Biochemist: The target is a DUF2442 domain-containing protein from Desulfuromonadia.

Target sequence: MQQVDVLPDYRLFVRFLDGLEGYVNMKSFLFSDQVGVFVDLRDPDRFTQAALVYGAVTWPGDLDLAPDAMYDQIKAVGEWNLD

Starting minibinder: GISKKEAKEILKKASKMKYFKVALKLYSYEELVKMVLKYASKYRSPKIVYVHLAGAIRESYKKVKNPKELSEKEKKEYKKRFVKNLKKYFKIKN

Folding the sequences together gives this model.
């Protein structure tokens, strides 16, 4: 993964090394009962701390969001709606 | 929870990850299926279960120095770390 940008409303823009790019929409997931470890990202100040670590979108605490699933969804649909 | 079939599909997808190679050496497939069913018992979406499993797998691998040559101490520490990370991602209390 080459780039991650944090956008308003619990969204990300991502670009992969091969030029594939798209949006990741996390709001529905973050406020669901399946949020798991990512529950702290409901706080916008924590959500904005997304960074690239070993080619994956990662938050403090080594919270790693599945880059393979992200790529496959963006390639197939143009975006990844976690829901 | 998810079905046993869904857990198997999730593990089949996860097995393609290079980061899962150590877990695949240390656990039987049946053990891994049981672990997924246990830790994902409160989850309904196989796609979301995969997200949490993948995160646990990647985090557990980060401290592996040589995945082809683990000492018995390193195998023990990996197993402890993998279970810890599964509980972390699925928000399981001890």

Structural biologist: Every structure and outcome here is a computed prediction, not a laboratory measurement.

Biochemist: The first variant makes K88R and K91G in the binder. What do those lysines touch?

Structural biologist: Lys88, in helix 5, rests on target Val37 and hydrogen-bonds to the target's Gly61 backbone; loop residue Lys91 lies against target Gly36 and Val37. Predicted affinity rises, making this the working design. Arginine keeps the same contacts and glycine gives up most of its own, so the contacts don't explain the gain.

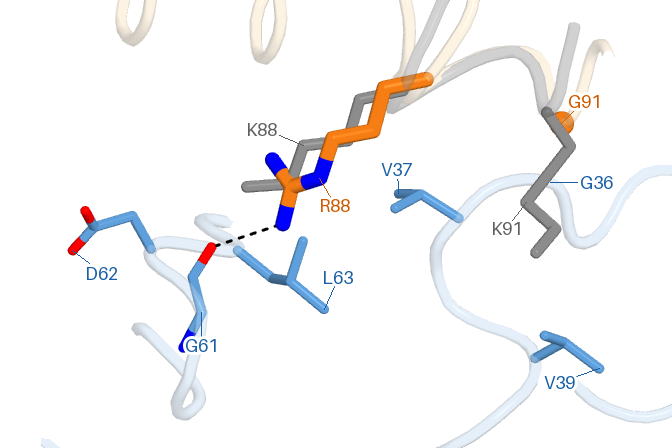
K88R and K91G near target Gly36, Val37 and Gly61, with old side chains gray, new ones orange and target residues blue. The close-ups each come from a single predicted structure, whose polar contacts are dashed; the text goes by what most predictions agree on, which may be fewer bonds.

Biochemist: What about K62R with R88L?

Structural biologist: Binder Lys62, in helix 4, grazes target Asp62, while Arg88 holds target Val37 and Gly61. The pair is predicted to diminish binding. Arg62 gains a salt bridge to Asp62, but leucine cannot hydrogen-bond to Gly61, and binder Tyr89 loses its bond to the target's Asp64 backbone. Those losses may outweigh the gain.

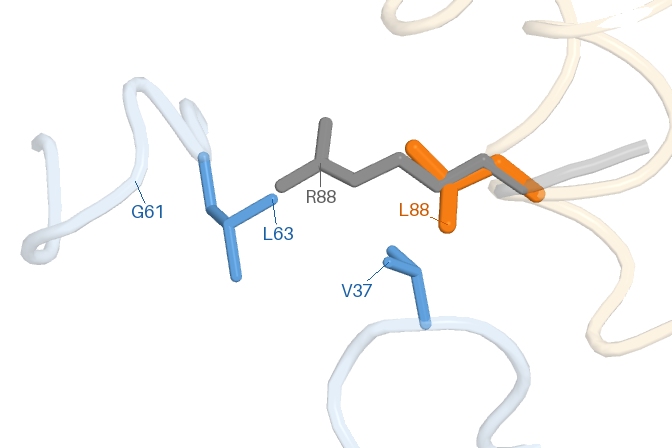
R88L beside target Val37 and Gly61.

Biochemist: And Y43F with R88K?

Structural biologist: Binder Tyr43 sits in a loop against target Gln34; Arg88 is back at Val37 and Gly61. Predicted affinity falls sharply, and no reliable complex emerges. The starting design accommodates Lys88, so the missing tyrosine hydroxyl is a suspect, though no contact explains why.

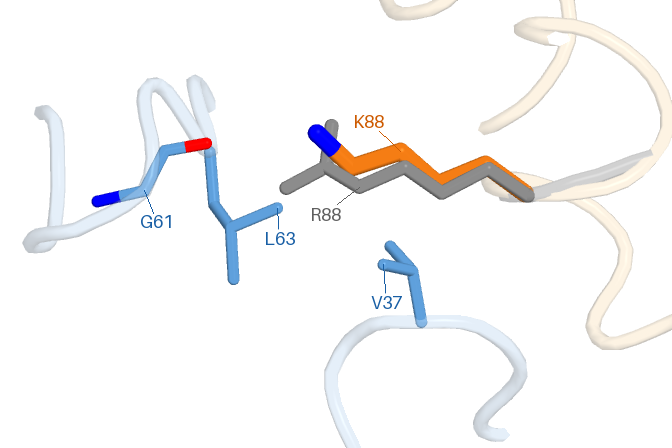
R88K, overlaid on the earlier pose, near target Val37 and Gly61.

Biochemist: S45E and R58K?

Structural biologist: The binder's Ser45 backbone hydrogen-bonds to target Gln34. Arg58, in helix 4, lies on target Pro67 and forms a salt bridge with Asp64. These changes are predicted to diminish binding greatly, leaving the placement uncertain. Glutamate may be unwelcome on this acidic surface, or lysine may cover less of it.

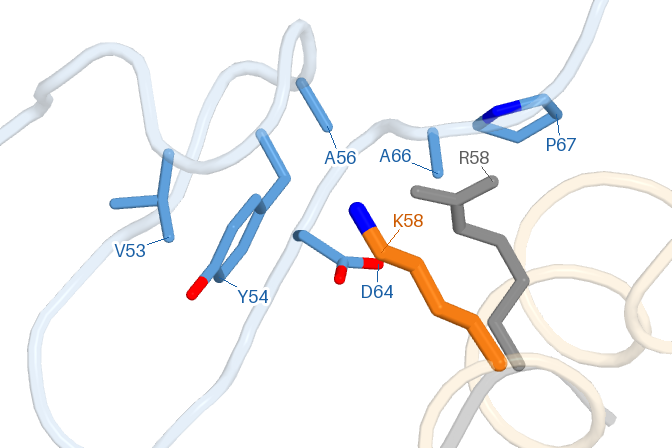
R58K near target Asp64 and Pro67.

Biochemist: How about K62Q with Y89I?

Structural biologist: Binder Lys62 only brushes the target, but Tyr89, in helix 5, nestles against target Val37 and Phe38 and hydrogen-bonds to the backbones of Val37, Asp62 and Asp64. Predicted affinity falls steeply, with no dependable pose. Isoleucine lacks both ring and hydroxyl, making it the likelier cause.

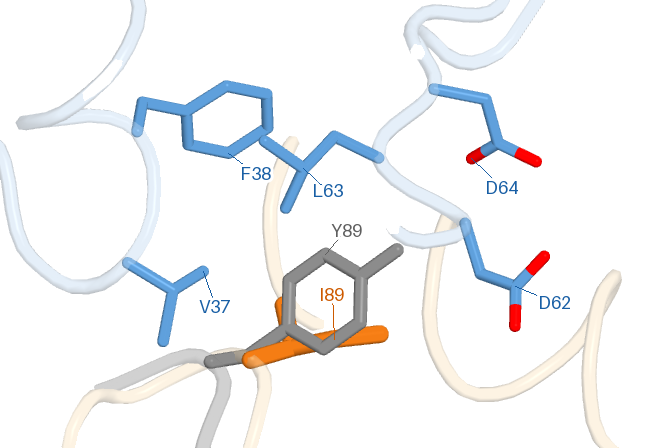
Y89I among target Val37, Phe38, Asp62 and Asp64.

Biochemist: Y50H with R88K?

Structural biologist: Binder Tyr50, in helix 4, covers target Asp68 and Ala69 and hydrogen-bonds to Asp68; Arg88 meets Val37 and Gly61. Here predicted affinity falls a long way. Lys88 preserves arginine's contacts while His50 scarcely reaches Ala69, which points toward the smaller ring.

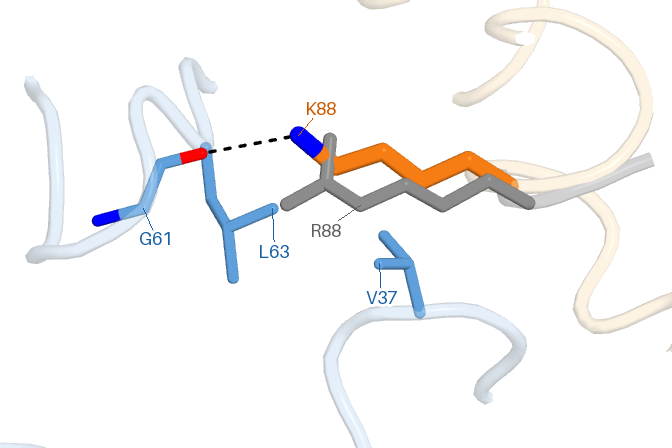
R88K beside target Val37 and Gly61.

Biochemist: What if Y50R comes with V51A?

Structural biologist: Besides Tyr50's hold on Asp68 and Ala69, this involves binder Val51, which leans on target Trp80. The variant is predicted to diminish binding severely, and its docking is unresolved. Losing a ring and shortening its neighbor probably strips away nonpolar contact.

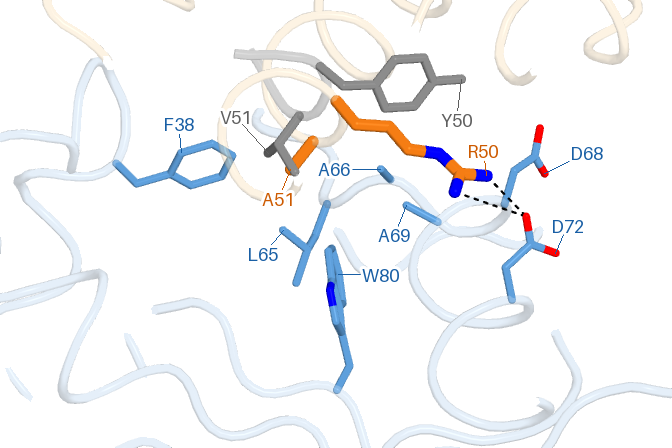
Y50R and V51A near target Asp68, Ala69 and Trp80.

Biochemist: Now K47I, Y50L, R88W and F90M together?

Structural biologist: Binder Lys47 skims target Gln73, and Phe90 skims target Gly36; Tyr50 and Arg88 sit as before. Predicted affinity falls heavily, without a credible pose. Tryptophan might crowd its site or leucine underfill the tyrosine's, but these effects can't be separated.

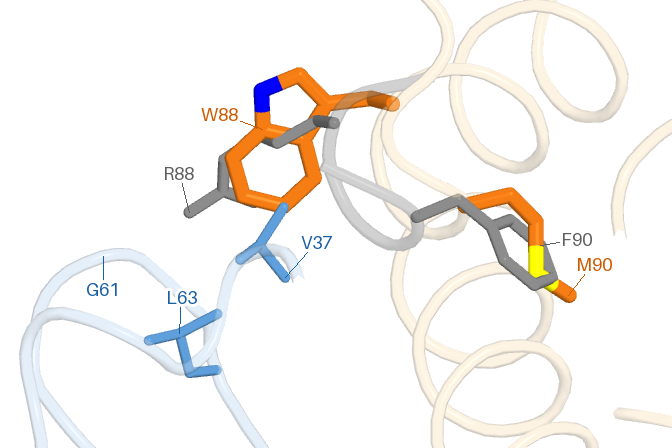
R88W and F90M near target Val37, Gly61 and Leu63.

Biochemist: Y50F with E59D?

Structural biologist: Binder Tyr50 offers its hydroxyl to target Asp68, and Glu59, in helix 4, sits near the like-charged target Asp62. This is predicted to diminish binding. Phenylalanine keeps the packing without the hydrogen bond, Asp59 approaches both target Asp62 and Asp64, and binder Arg88 loses its contacts. Added repulsion plausibly contributes.

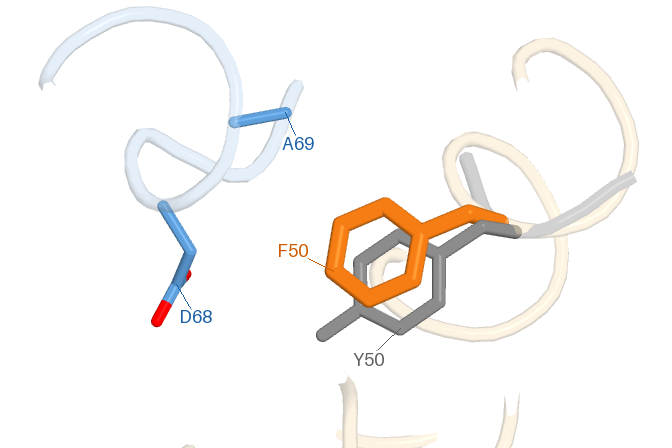
Y50F against target Asp68 and Ala69.

Biochemist: And E59K with R88Q?

Structural biologist: Again binder Glu59 faces target Asp62, and Arg88 touches Val37 and Gly61. Predicted affinity rises, and this becomes the working design. Lys59 lies against Asp62 and hydrogen-bonds to the Gly61 backbone, Gln88 retains only Val37, and binder Tyr89 gains target Leu63. Reversing the charge beside an acidic patch is the likely benefit.

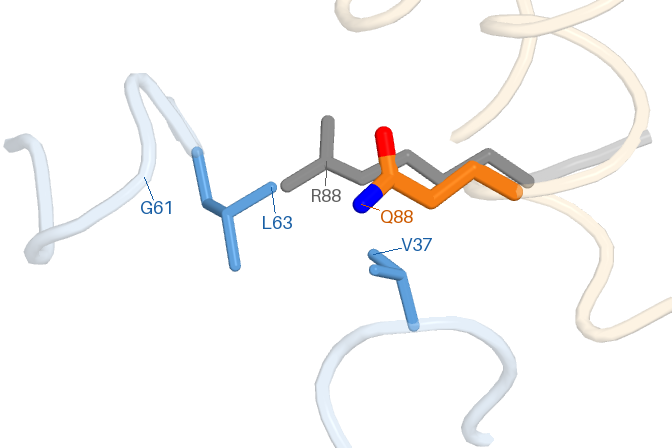
R88Q beside target Val37 and Gly61.

Biochemist: From there, S45H, Q88M, F90L and G91A?

Structural biologist: Binder Ser45 bonds through its backbone to target Gln34, Gln88 rests on Val37, and Phe90 and Gly91 lightly touch the target around Gly36. The set is predicted to diminish binding drastically, and no trustworthy arrangement appears. Histidine could disturb the loop at Gln34, but that is conjecture.

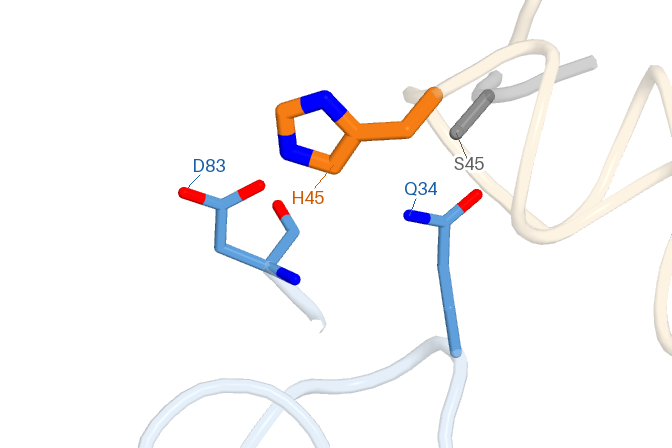
S45H, overlaid on the earlier pose, near target Gln34 and Asp83.

Biochemist: K25E, Y50A, K59Q and Q88K?

Structural biologist: Binder Lys25 has no lasting target contact. Tyr50 covers Asp68 and Ala69, Lys59 meets Gly61 and Asp62, and Gln88 touches Val37. Predicted affinity falls substantially. Glu25 and Ala50 make no stable contact, Gln59 loses the Gly61 bond while Lys88 picks it up, and binder Lys62 loses a salt bridge to target Asp62. The missing ring and reduced positive charge probably both matter.

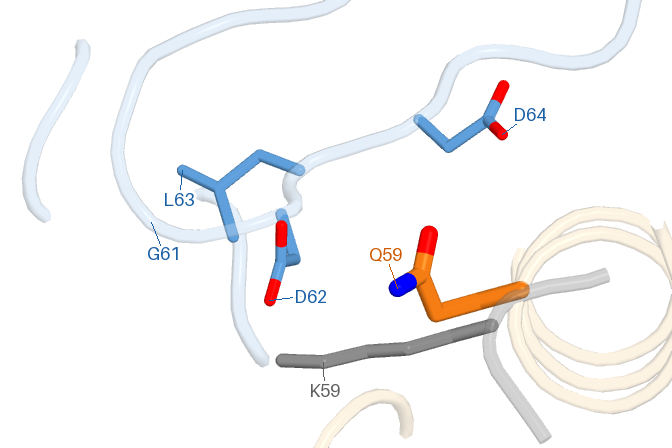
K59Q near target Gly61, Asp62 and Asp64.

Biochemist: What of Y43R with I48F?

Structural biologist: Binder Tyr43 lies on target Gln34, and Ile48, in helix 4, on target Phe29. Together they are predicted to diminish binding strongly, leaving no convincing complex. Phenylalanine may be too bulky there, or arginine a poor substitute for the ring.

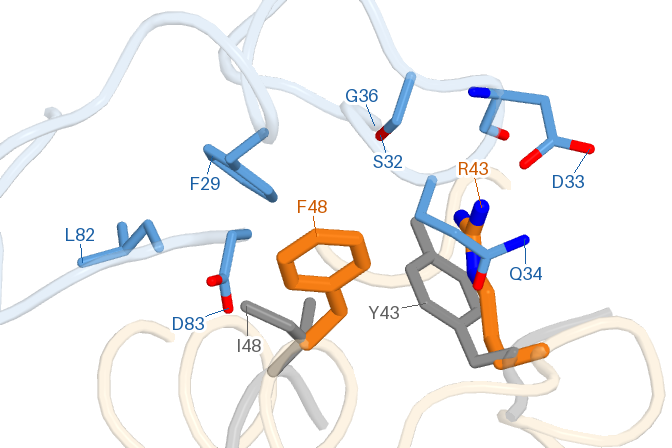
I48F and Y43R near target Phe29 and Gln34.

Biochemist: K47R and A54G?

Structural biologist: Both are in binder helix 4, with Lys47 just reaching target Gln73 and Ala54 just reaching Ala66. Predicted affinity falls. Neither replacement holds a steady contact, although binder Val51 gains Ala66. Glycine may loosen the helix.

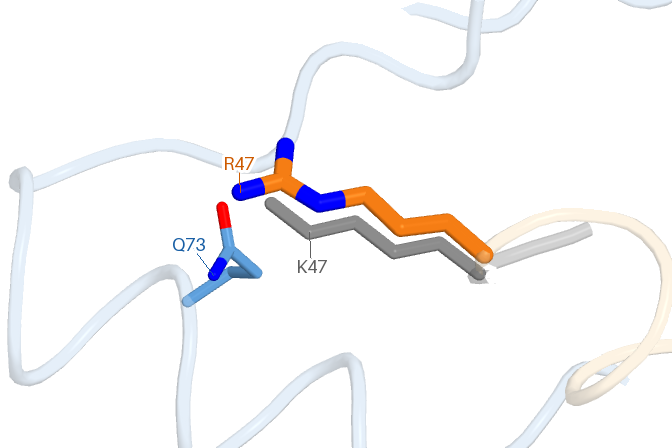
K47R near target Gln73.

Biochemist: Y43F with R58N?

Structural biologist: Binder Tyr43 meets target Gln34; Arg58 spans target Asp64 and Pro67. The result is a large fall in predicted affinity. Phe43 still touches Gln34, while Asn58 contacts Asp64 and Ala66 but loses Pro67 and the salt bridge. Binder Tyr50 also leaves Asp68. Asparagine may be too short, though Y43F could share responsibility.

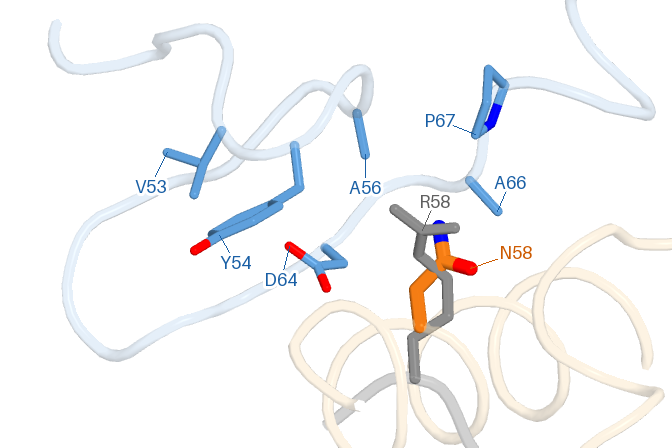
R58N near target Asp64, Ala66 and Pro67.

Biochemist: And M17L, H52F, G55S and R58Y?

Structural biologist: Binder Met17, in a loop, has no consistent contact. In helix 4, His52 lies on target Phe29 and Phe38 and hydrogen-bonds to the Gln34 backbone, Gly55 grazes Asp64, and Arg58 spans Asp64 and Pro67. The combination is predicted to boost binding and is carried forward.

Leu17 reaches target Asp68 and Ala69, Phe52 keeps the aromatic packing, Ser55 hydrogen-bonds to the Asp64 backbone, and Tyr58 spreads over Ala56, Asp64, Ala66 and Pro67. Binder Tyr19 now engages Pro67 and Asp68, while Tyr50 releases Asp68 and Lys59 loses its Gly61 bond. Broader packing seems to repay the lost polar contacts, though no single change can be credited.

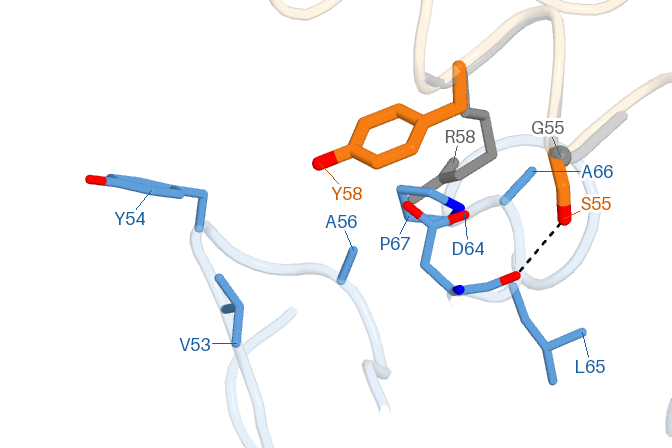
R58Y and G55S near target Ala56, Asp64, Ala66 and Pro67, with the old binder overlaid on the new pose.

Biochemist: Which design is best overall?

Structural biologist: That last one, with predicted affinity far above the start and a confidently modelled interface. It carries M17L, H52F, G55S, R58Y, E59K, K88Q and K91G.

Final sequence: GISKKEAKEILKKASKLKYFKVALKLYSYEELVKMVLKYASKYRSPKIVYVFLASAIYKSYKKVKNPKELSEKEKKEYKKRFVKNLKQYFGIKN

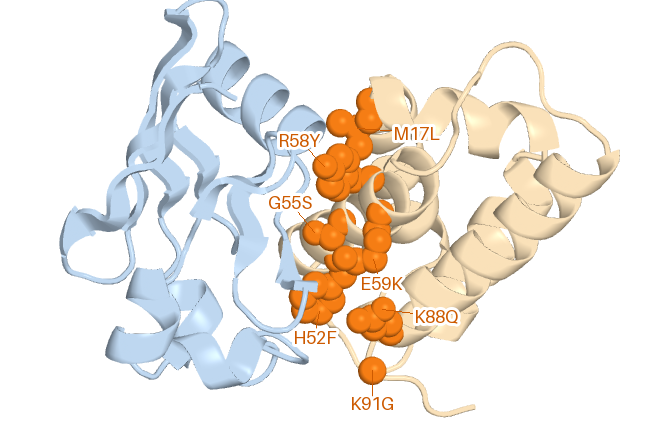
The final complex, with the target pale blue, the binder pale orange and side chains that differ from the start as orange spheres.

Biochemist: So what does this target want from a binder?

Structural biologist: The predictions favor nonpolar cover from helix 4: Ile48 and Phe52 on target Phe29, Tyr50 and Val51 on target Trp80, and a broad ring at 58 over target Ala66 and Pro67. Binder Tyr89 supplies a ring against target Phe38 and Leu63, plus hydrogen bonding to Asp64.

Around target Asp62 and Asp64, they favor lysines at binder positions 59 and 62 and a small hydrogen-bonding serine at 55. At the edges, the binder's Tyr43, Arg44 and Ser45 hold target Gln34, with Arg44 also pairing with Asp33, while Leu17 and Tyr19 cover target Asp68.

They argue against an acidic residue at 59, against replacing the tyrosines at 43, 50 and 89, and against bulkier residues at 45 and 48. Since changes always come in groups, each single-position preference remains an inference.